# Substitutions in an antibody Fv against CyaY

The target is the iron donor protein CyaY from Bryobacterales.

Target sequence: MLTDQEFQQRVDQTLETVFAKLAGASDDYDFDVDMNNGALTVEFEEPRERFVVSPNSPVKQIWVSAHVQSYKFDWKPEADAFVLPDSGQTLEDLMVSAIQKRIPDFHL

Starting Fv, numbered sequentially along each chain: VH: EVQLVESGGGLVQPGRSLRLSCAASGFTSSLKQMNWVRQAPGKGLEWVSGINKDSTRISYADSVQGRFTISRDNGKNSLYLQMNSLRAEDTALYFCAKGYIIGKPNIYFSVWGQGTMVTVSS VL: QSELTQPRSVSGSPGQSVTISCTGSSSNIGAGAVVHWYQQHPGKAPKLLISGDDKRASGVPDRFSGSKSGNTASLTISGLQAEDEADYYCQSWDSSSNAYVFGTGTDVTVL

Structure prediction before any mutation:
Amino acid sequence: MLTDQEFQQRVDQTLETVFAKLAGASDDYDFDVDMNNGALTVEFEEPRERFVVSPNSPVKQIWVSAHVQSYKFDWKPEADAFVLPDSGQTLEDLMVSAIQKRIPDFHL
Amino acid sequence: EVQLVESGGGLVQPGRSLRLSCAASGFTSSLKQMNWVRQAPGKGLEWVSGINKDSTRISYADSVQGRFTISRDNGKNSLYLQMNSLRAEDTALYFCAKGYIIGKPNIYFSVWGQGTMVTVSS
Amino acid sequence: QSELTQPRSVSGSPGQSVTISCTGSSSNIGAGAVVHWYQQHPGKAPKLLISGDDKRASGVPDRFSGSKSGNTASLTISGLQAEDEADYYCQSWDSSSNAYVFGTGTDVTVL
Repeated sequence: MLTDQEFQQRVDQTLETVFAKLAGASDDYDFDVDMNNGALTVEFEEPRERFVVSPNSPVKQIWVSAHVQSYKFDWKPEADAFVLPDSGQTLEDLMVSAIQKRIPDFHL
Repeated sequence: EVQLVESGGGLVQPGRSLRLSCAASGFTSSLKQMNWVRQAPGKGLEWVSGINKDSTRISYADSVQGRFTISRDNGKNSLYLQMNSLRAEDTALYFCAKGYIIGKPNIYFSVWGQGTMVTVSS
Repeated sequence: QSELTQPRSVSGSPGQSVTISCTGSSSNIGAGAVVHWYQQHPGKAPKLLISGDDKRASGVPDRFSGSKSGNTASLTISGLQAEDEADYYCQSWDSSSNAYVFGTGTDVTVL
């Protein structure tokens, strides 16, 4: 069970890693990425759409809103990562697949 | 809702200069790749120049290299084309076009203005 | 430097199909560069029809379709309608000139 401090540390590391990769890719693909107040956002134009990645400290999860759906990531010590319980996908895996629905050729 | 509006066209003599402007409105996120595309009367489309969001990657068609300068002011959501040493073959309708990036260098032009006419004649 | 070659004109009767070819070279379409298609009515700005070889833009009827093989991309208009009378341009990236290149344009006439 993660303490609040442990949870926040792992969230910060996870979001900064994913942010850095998406920011690097945003020069090659038509989306914007930003990090504000501990939340990561990905924004598209034409048609307008926004994905939001934010921590939920009370439940020790990372929450993602994308394509009118919600995804809740649990910390898995054996994976050393936040993953979706059902699929084992990491945050990076989900963000790549979500962006690919808008930009089919997208890859990191 | 999203709109690009060009201005600054006109009749000029060969060897003179002209500056085109393009005002963008209705966009919710930053504009990334922006372009000028021209069309001579009765002719096809010709890409002229493109510029990325932070103006660190700028490119020109060979026909205008060294004579035209593209620039942008993101604070004003504006794109510019400085055209020096104009020639008769530069006579065209000049469109401002927003690029949509689908894996650099591949883009398509997703939003177009209605164009501003440049006529270079004695 | 490189230009994409299109037929100057094609024509068809209402309800028929027409196909517009767009032929490039090993520095663009032949190197795998994707092809986009635009429609332009007289006095109007171009409008995107097809992006990424075969993906219809929002609001474009399904009678428009795109394909690509080798050095050649194709736009097919099935069930031709009067409003389809316009000029059509393909567009791609050319690595030899480091430029975006358009096709020579095709005038579609509905008989």

Every structure and binding outcome described here is a computational prediction, not a measurement.

## Step 1: heavy G26L and light K55F

Heavy G26L with light K55F is predicted to impair binding. In the starting design, light K55 rests against target P104, while heavy G26 has no stable partner. The variant cannot be placed reliably on the target, so contacts do not explain the decline. The start remains the parent sequence, on which the next variant is built.

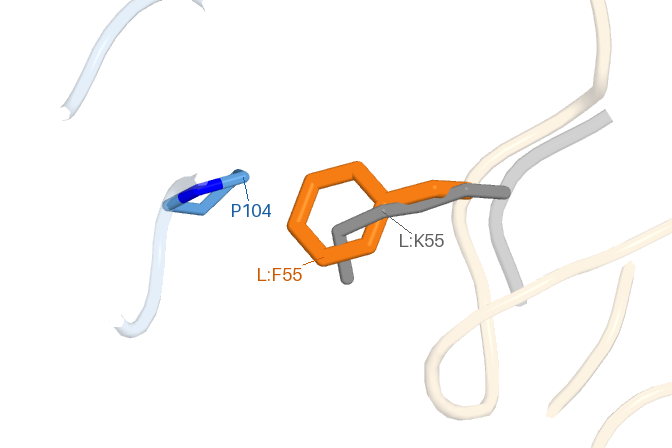
Light K55F beside target P104, with the old side chain gray, the new one orange and the target blue. Throughout, dashed lines are the polar contacts of just the one model drawn; the description keeps to bonds found in a majority of the models.

## Step 2: heavy I102L and light A33Y

The pair heavy I102L and light A33Y is inferior by the score and is dropped. Heavy I102 only grazes target D28, Y29, I103 and D105, and light A33 makes no lasting contact. With no dependable model of the new complex, the cause stays open.

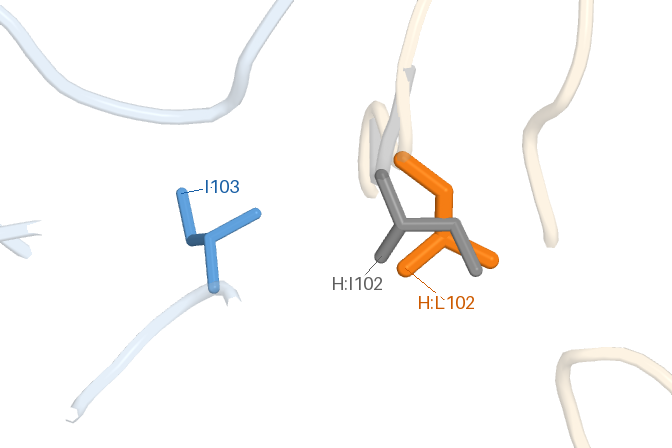
Heavy I102L near target I103.

## Step 3: heavy K104L and light K55E

With heavy K104L and light K55E, the modelled interface improves, and both enter the parent sequence. The leucine gives up a salt bridge to target D28 but keeps the packing and the main-chain hydrogen bond with that residue. Light E55 loses contact with target P104, and a hydrogen bond from the heavy I101 backbone to target D30 disappears. These losses do not account for the gain, and this step alone credits neither substitution.

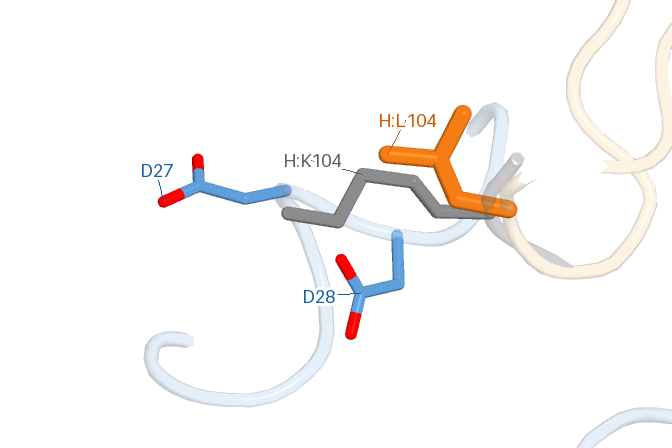
Heavy K104L with target D27 and D28.

## Step 4: heavy L104K

Heavy L104K alone gives much lower predicted affinity, so leucine stays. The parent holds heavy L104 against target D28, whereas the variant finds no well-defined binding mode. Although lysine looks like the natural partner for aspartate, leucine is preferred, at least alongside light E55. One possible reason is that an exposed salt bridge repays little of the cost of desolvating and ordering a lysine.

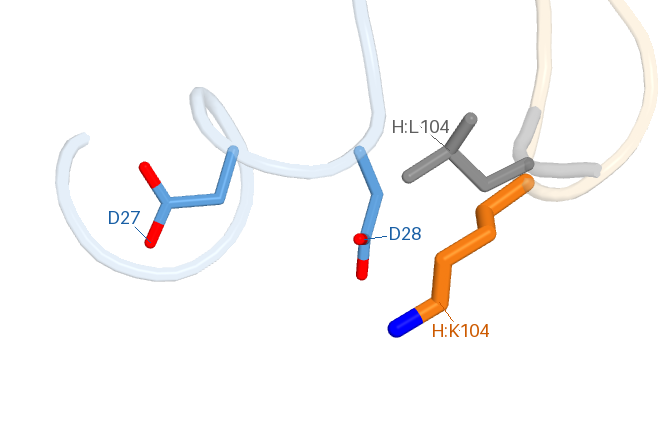
Heavy L104K with target D27 and D28.

## Step 5: heavy T28Y and heavy L104K

Combining heavy T28Y with heavy L104K is far inferior by the score, and neither is kept. Heavy T28 hydrogen-bonds to target E45 and lies against target R48, but the variant's contacts are uncertain. Since L104K is very costly by itself, we learn little about the tyrosine.

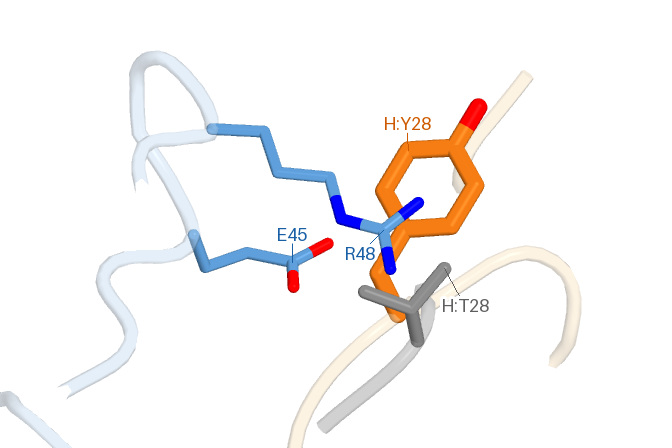
Heavy T28Y beside target E45 and R48.

## Step 6: heavy I107R and light W93Y

Heavy I107R and light W93Y together are predicted to impair binding severely, and the parent sequence stands. Neither original residue consistently touches the target, yet the variant has no trustworthy docking. The effect may be indirect, perhaps through the packing that supports the binding loops.

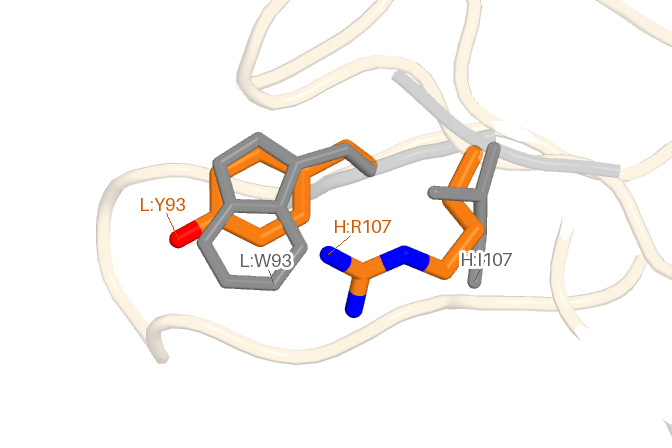
Heavy I107R and light W93Y overlaid on the parent's pose, with no target residue near enough to draw.

## Step 7: heavy T28I and heavy I101T

Predicted affinity is much lower with heavy T28I and heavy I101T, so both are discarded. Isoleucine lacks the hydroxyl that heavy T28 offers target E45. Threonine shrinks the nonpolar surface that heavy I101 lays across target D28, Y29 and D30. Either loss could matter, but the variant's placement is too uncertain to tell.

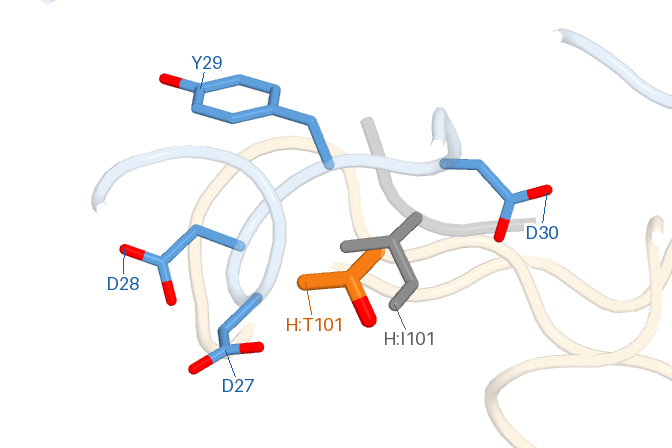
Heavy I101T overlaid on the parent's pose, with target D27, D28, Y29 and D30.

## Step 8: heavy I101L

Heavy I101L is far superior by the score and joins the parent sequence. Like isoleucine, leucine lies along target D28, Y29 and D30 and shares a main-chain hydrogen bond with D30. The unchanged partners leave the gain unexplained. Moving the side-chain branch one carbon away from the backbone may allow a more comfortable fit.

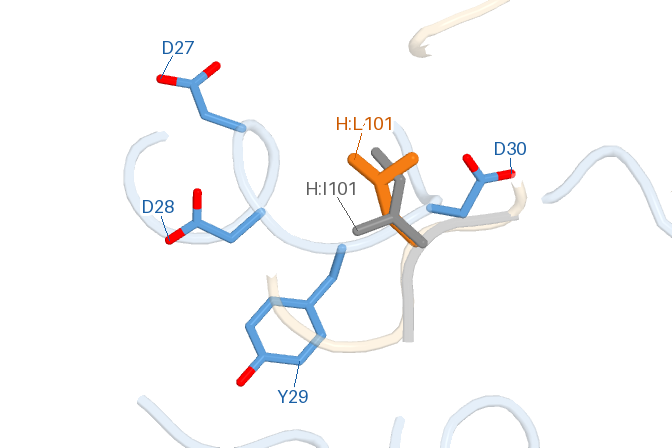
Heavy I101L with target D27, D28, Y29 and D30.

## Step 9: heavy Y100G

On substituting heavy Y100G, the modelled interface deteriorates sharply, and tyrosine is retained. Its side chain spans target D30, E46 and I103, whereas glycine merely brushes D30. Hydrogen bonds also vanish from heavy G26, S29 and S30 to target R48, E45 and D32, respectively, although the heavy L101 backbone gains one to target D30. The ring probably both fills space and steadies the seating of CDR-H1.

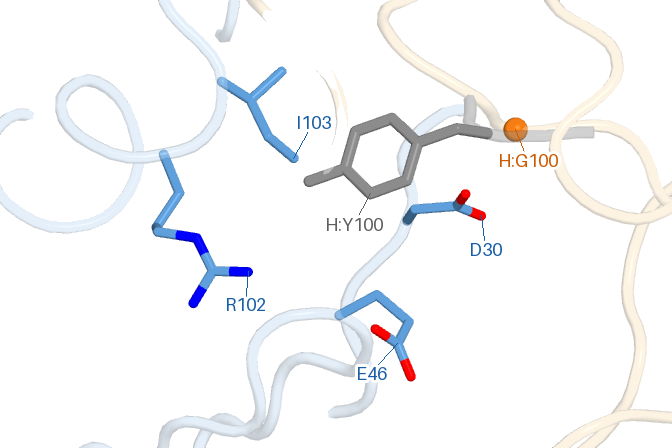
Heavy Y100G among target D30, E46, R102 and I103.

## Step 10: heavy G103R and heavy S110T

Heavy G103R plus heavy S110T is predicted to impair binding greatly and is not carried forward. In the parent, heavy G103 pairs backbone to backbone with target D28, and heavy S110 hydrogen-bonds to target E46. Larger side chains might disturb either arrangement, but no reliable complex emerges to show which.

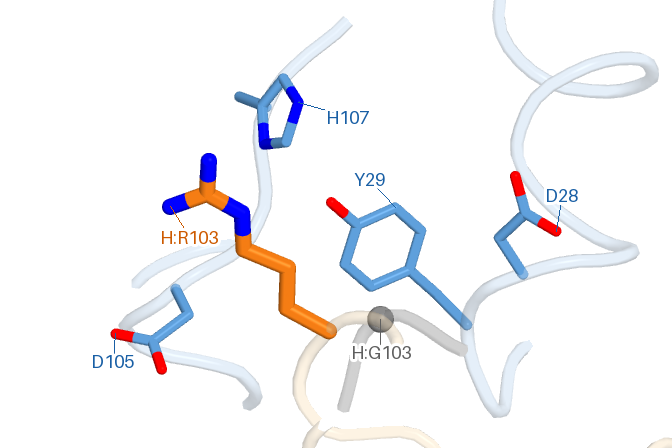
Heavy G103R with target D28, Y29, D105 and H107.

## Step 11: heavy R57P and heavy I102Q

The variant with heavy R57P and heavy I102Q is inferior by the score, leaving the parent sequence unchanged. Proline removes a faint contact with target D28. Glutamine only skims target I103, where isoleucine packs, and heavy Y100 loses its hold on that residue too. A new salt bridge between heavy K53 and target D27 apparently does not compensate.

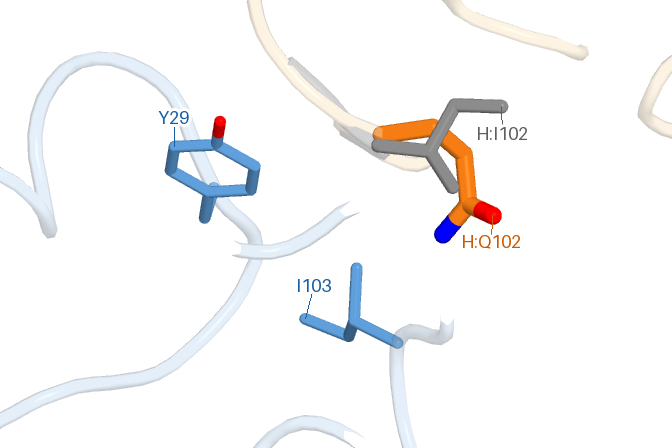
Heavy I102Q beside target Y29 and I103.

## Step 12: heavy L104N and heavy S110A

With heavy L104N and heavy S110A, the modelled interface deteriorates markedly, and the pair is set aside. Asparagine preserves leucine's contacts with target D28, but alanine cannot make serine's hydrogen bond to target E46. Heavy K98 also loses its salt bridge and packing with E46, and heavy Y100 leaves target I103, while heavy R57 gains a salt bridge to target D28. Disruption around E46 is a plausible cause, though neither substitution is tested alone.

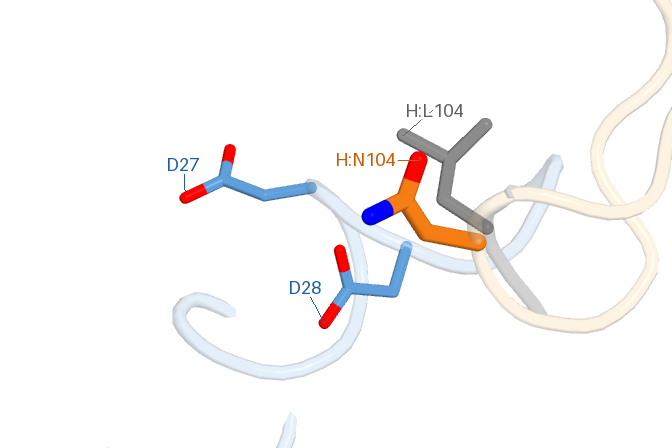
Heavy L104N with target D27 and D28.

## Step 13: heavy S29T and light E55K

Predicted affinity is higher with heavy S29T and light E55K, and both pass into the parent sequence. Threonine keeps serine's hydrogen bonds to target E45 and, with its extra methyl group, nestles against target D32, E43, F44 and E45. Light K55 settles back onto target P104, and the heavy L101 backbone gains a hydrogen bond to target D30. Either substitution, or both, may supply the benefit.

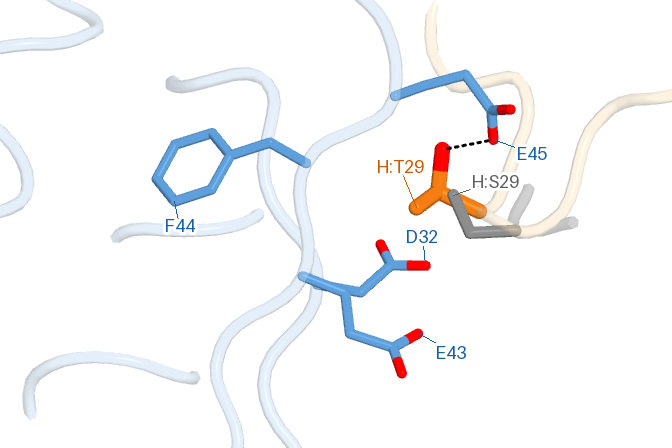
Heavy S29T among target D32, E43, F44 and E45.

## Step 14: heavy S30Y and heavy I102F

Heavy S30Y with heavy I102F is far inferior by the score and is rejected. Tyrosine forfeits serine's hydrogen bonds to target D32, and phenylalanine trades packing against target I103 for glancing contacts. Heavy T29 also separates from target E43 and F44, and heavy V2 from target E45. One or both rings may be too bulky here.

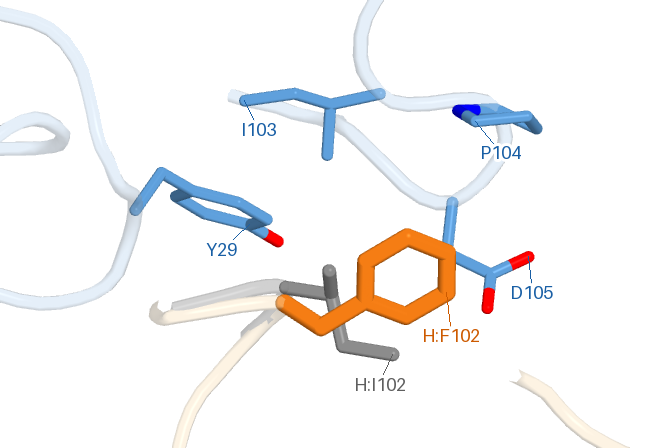
Heavy I102F with target Y29, I103, P104 and D105.

## The design with heavy S29T, I101L and K104L

The best design is that of step 13, which is far superior to the start by the score and has a confidently predicted interface.

Final sequence: VH: EVQLVESGGGLVQPGRSLRLSCAASGFTTSLKQMNWVRQAPGKGLEWVSGINKDSTRISYADSVQGRFTISRDNGKNSLYLQMNSLRAEDTALYFCAKGYLIGLPNIYFSVWGQGTMVTVSS VL: QSELTQPRSVSGSPGQSVTISCTGSSSNIGAGAVVHWYQQHPGKAPKLLISGDDKRASGVPDRFSGSKSGNTASLTISGLQAEDEADYYCQSWDSSSNAYVFGTGTDVTVL

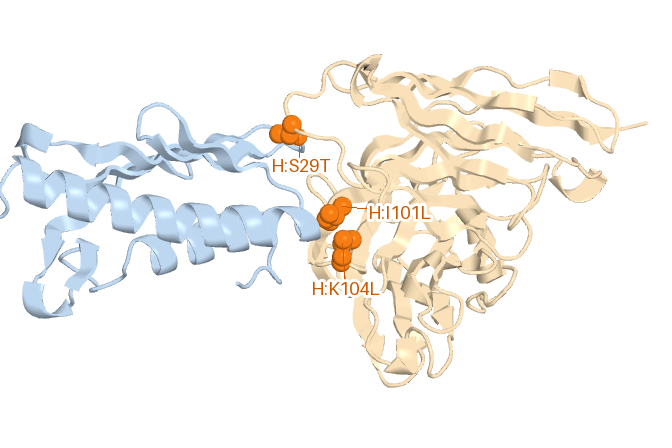
The final complex, with the target pale blue, the binder pale orange and side chains that differ from the start as orange spheres.

## What CyaY wants from a binder

The predictions favor an interface carried by CDR-H1 and CDR-H3. In CDR-H1, they favor small hydroxyl side chains: heavy T28 and T29 at target E45, and heavy S30 at target D32. In CDR-H3, they favor a ring at heavy 100, leucine at heavy 101 and 104, and isoleucine at heavy 102, with backbone hydrogen bonds to target D28 and D30.

Although the site is acidic, positive charge appears useful only in particular places. Heavy K32 pairs with target D32, and heavy K98 with target D30 and E46, though neither lysine is varied. At heavy 104, leucine outranks lysine.

The clearest thing to avoid is stripping the side chain from heavy Y100. Paired substitutions argue more tentatively against aromatic bulk at heavy 30 and 102, polar residues at heavy 101 and 102, and replacing heavy G103, I107 or S110, or light W93.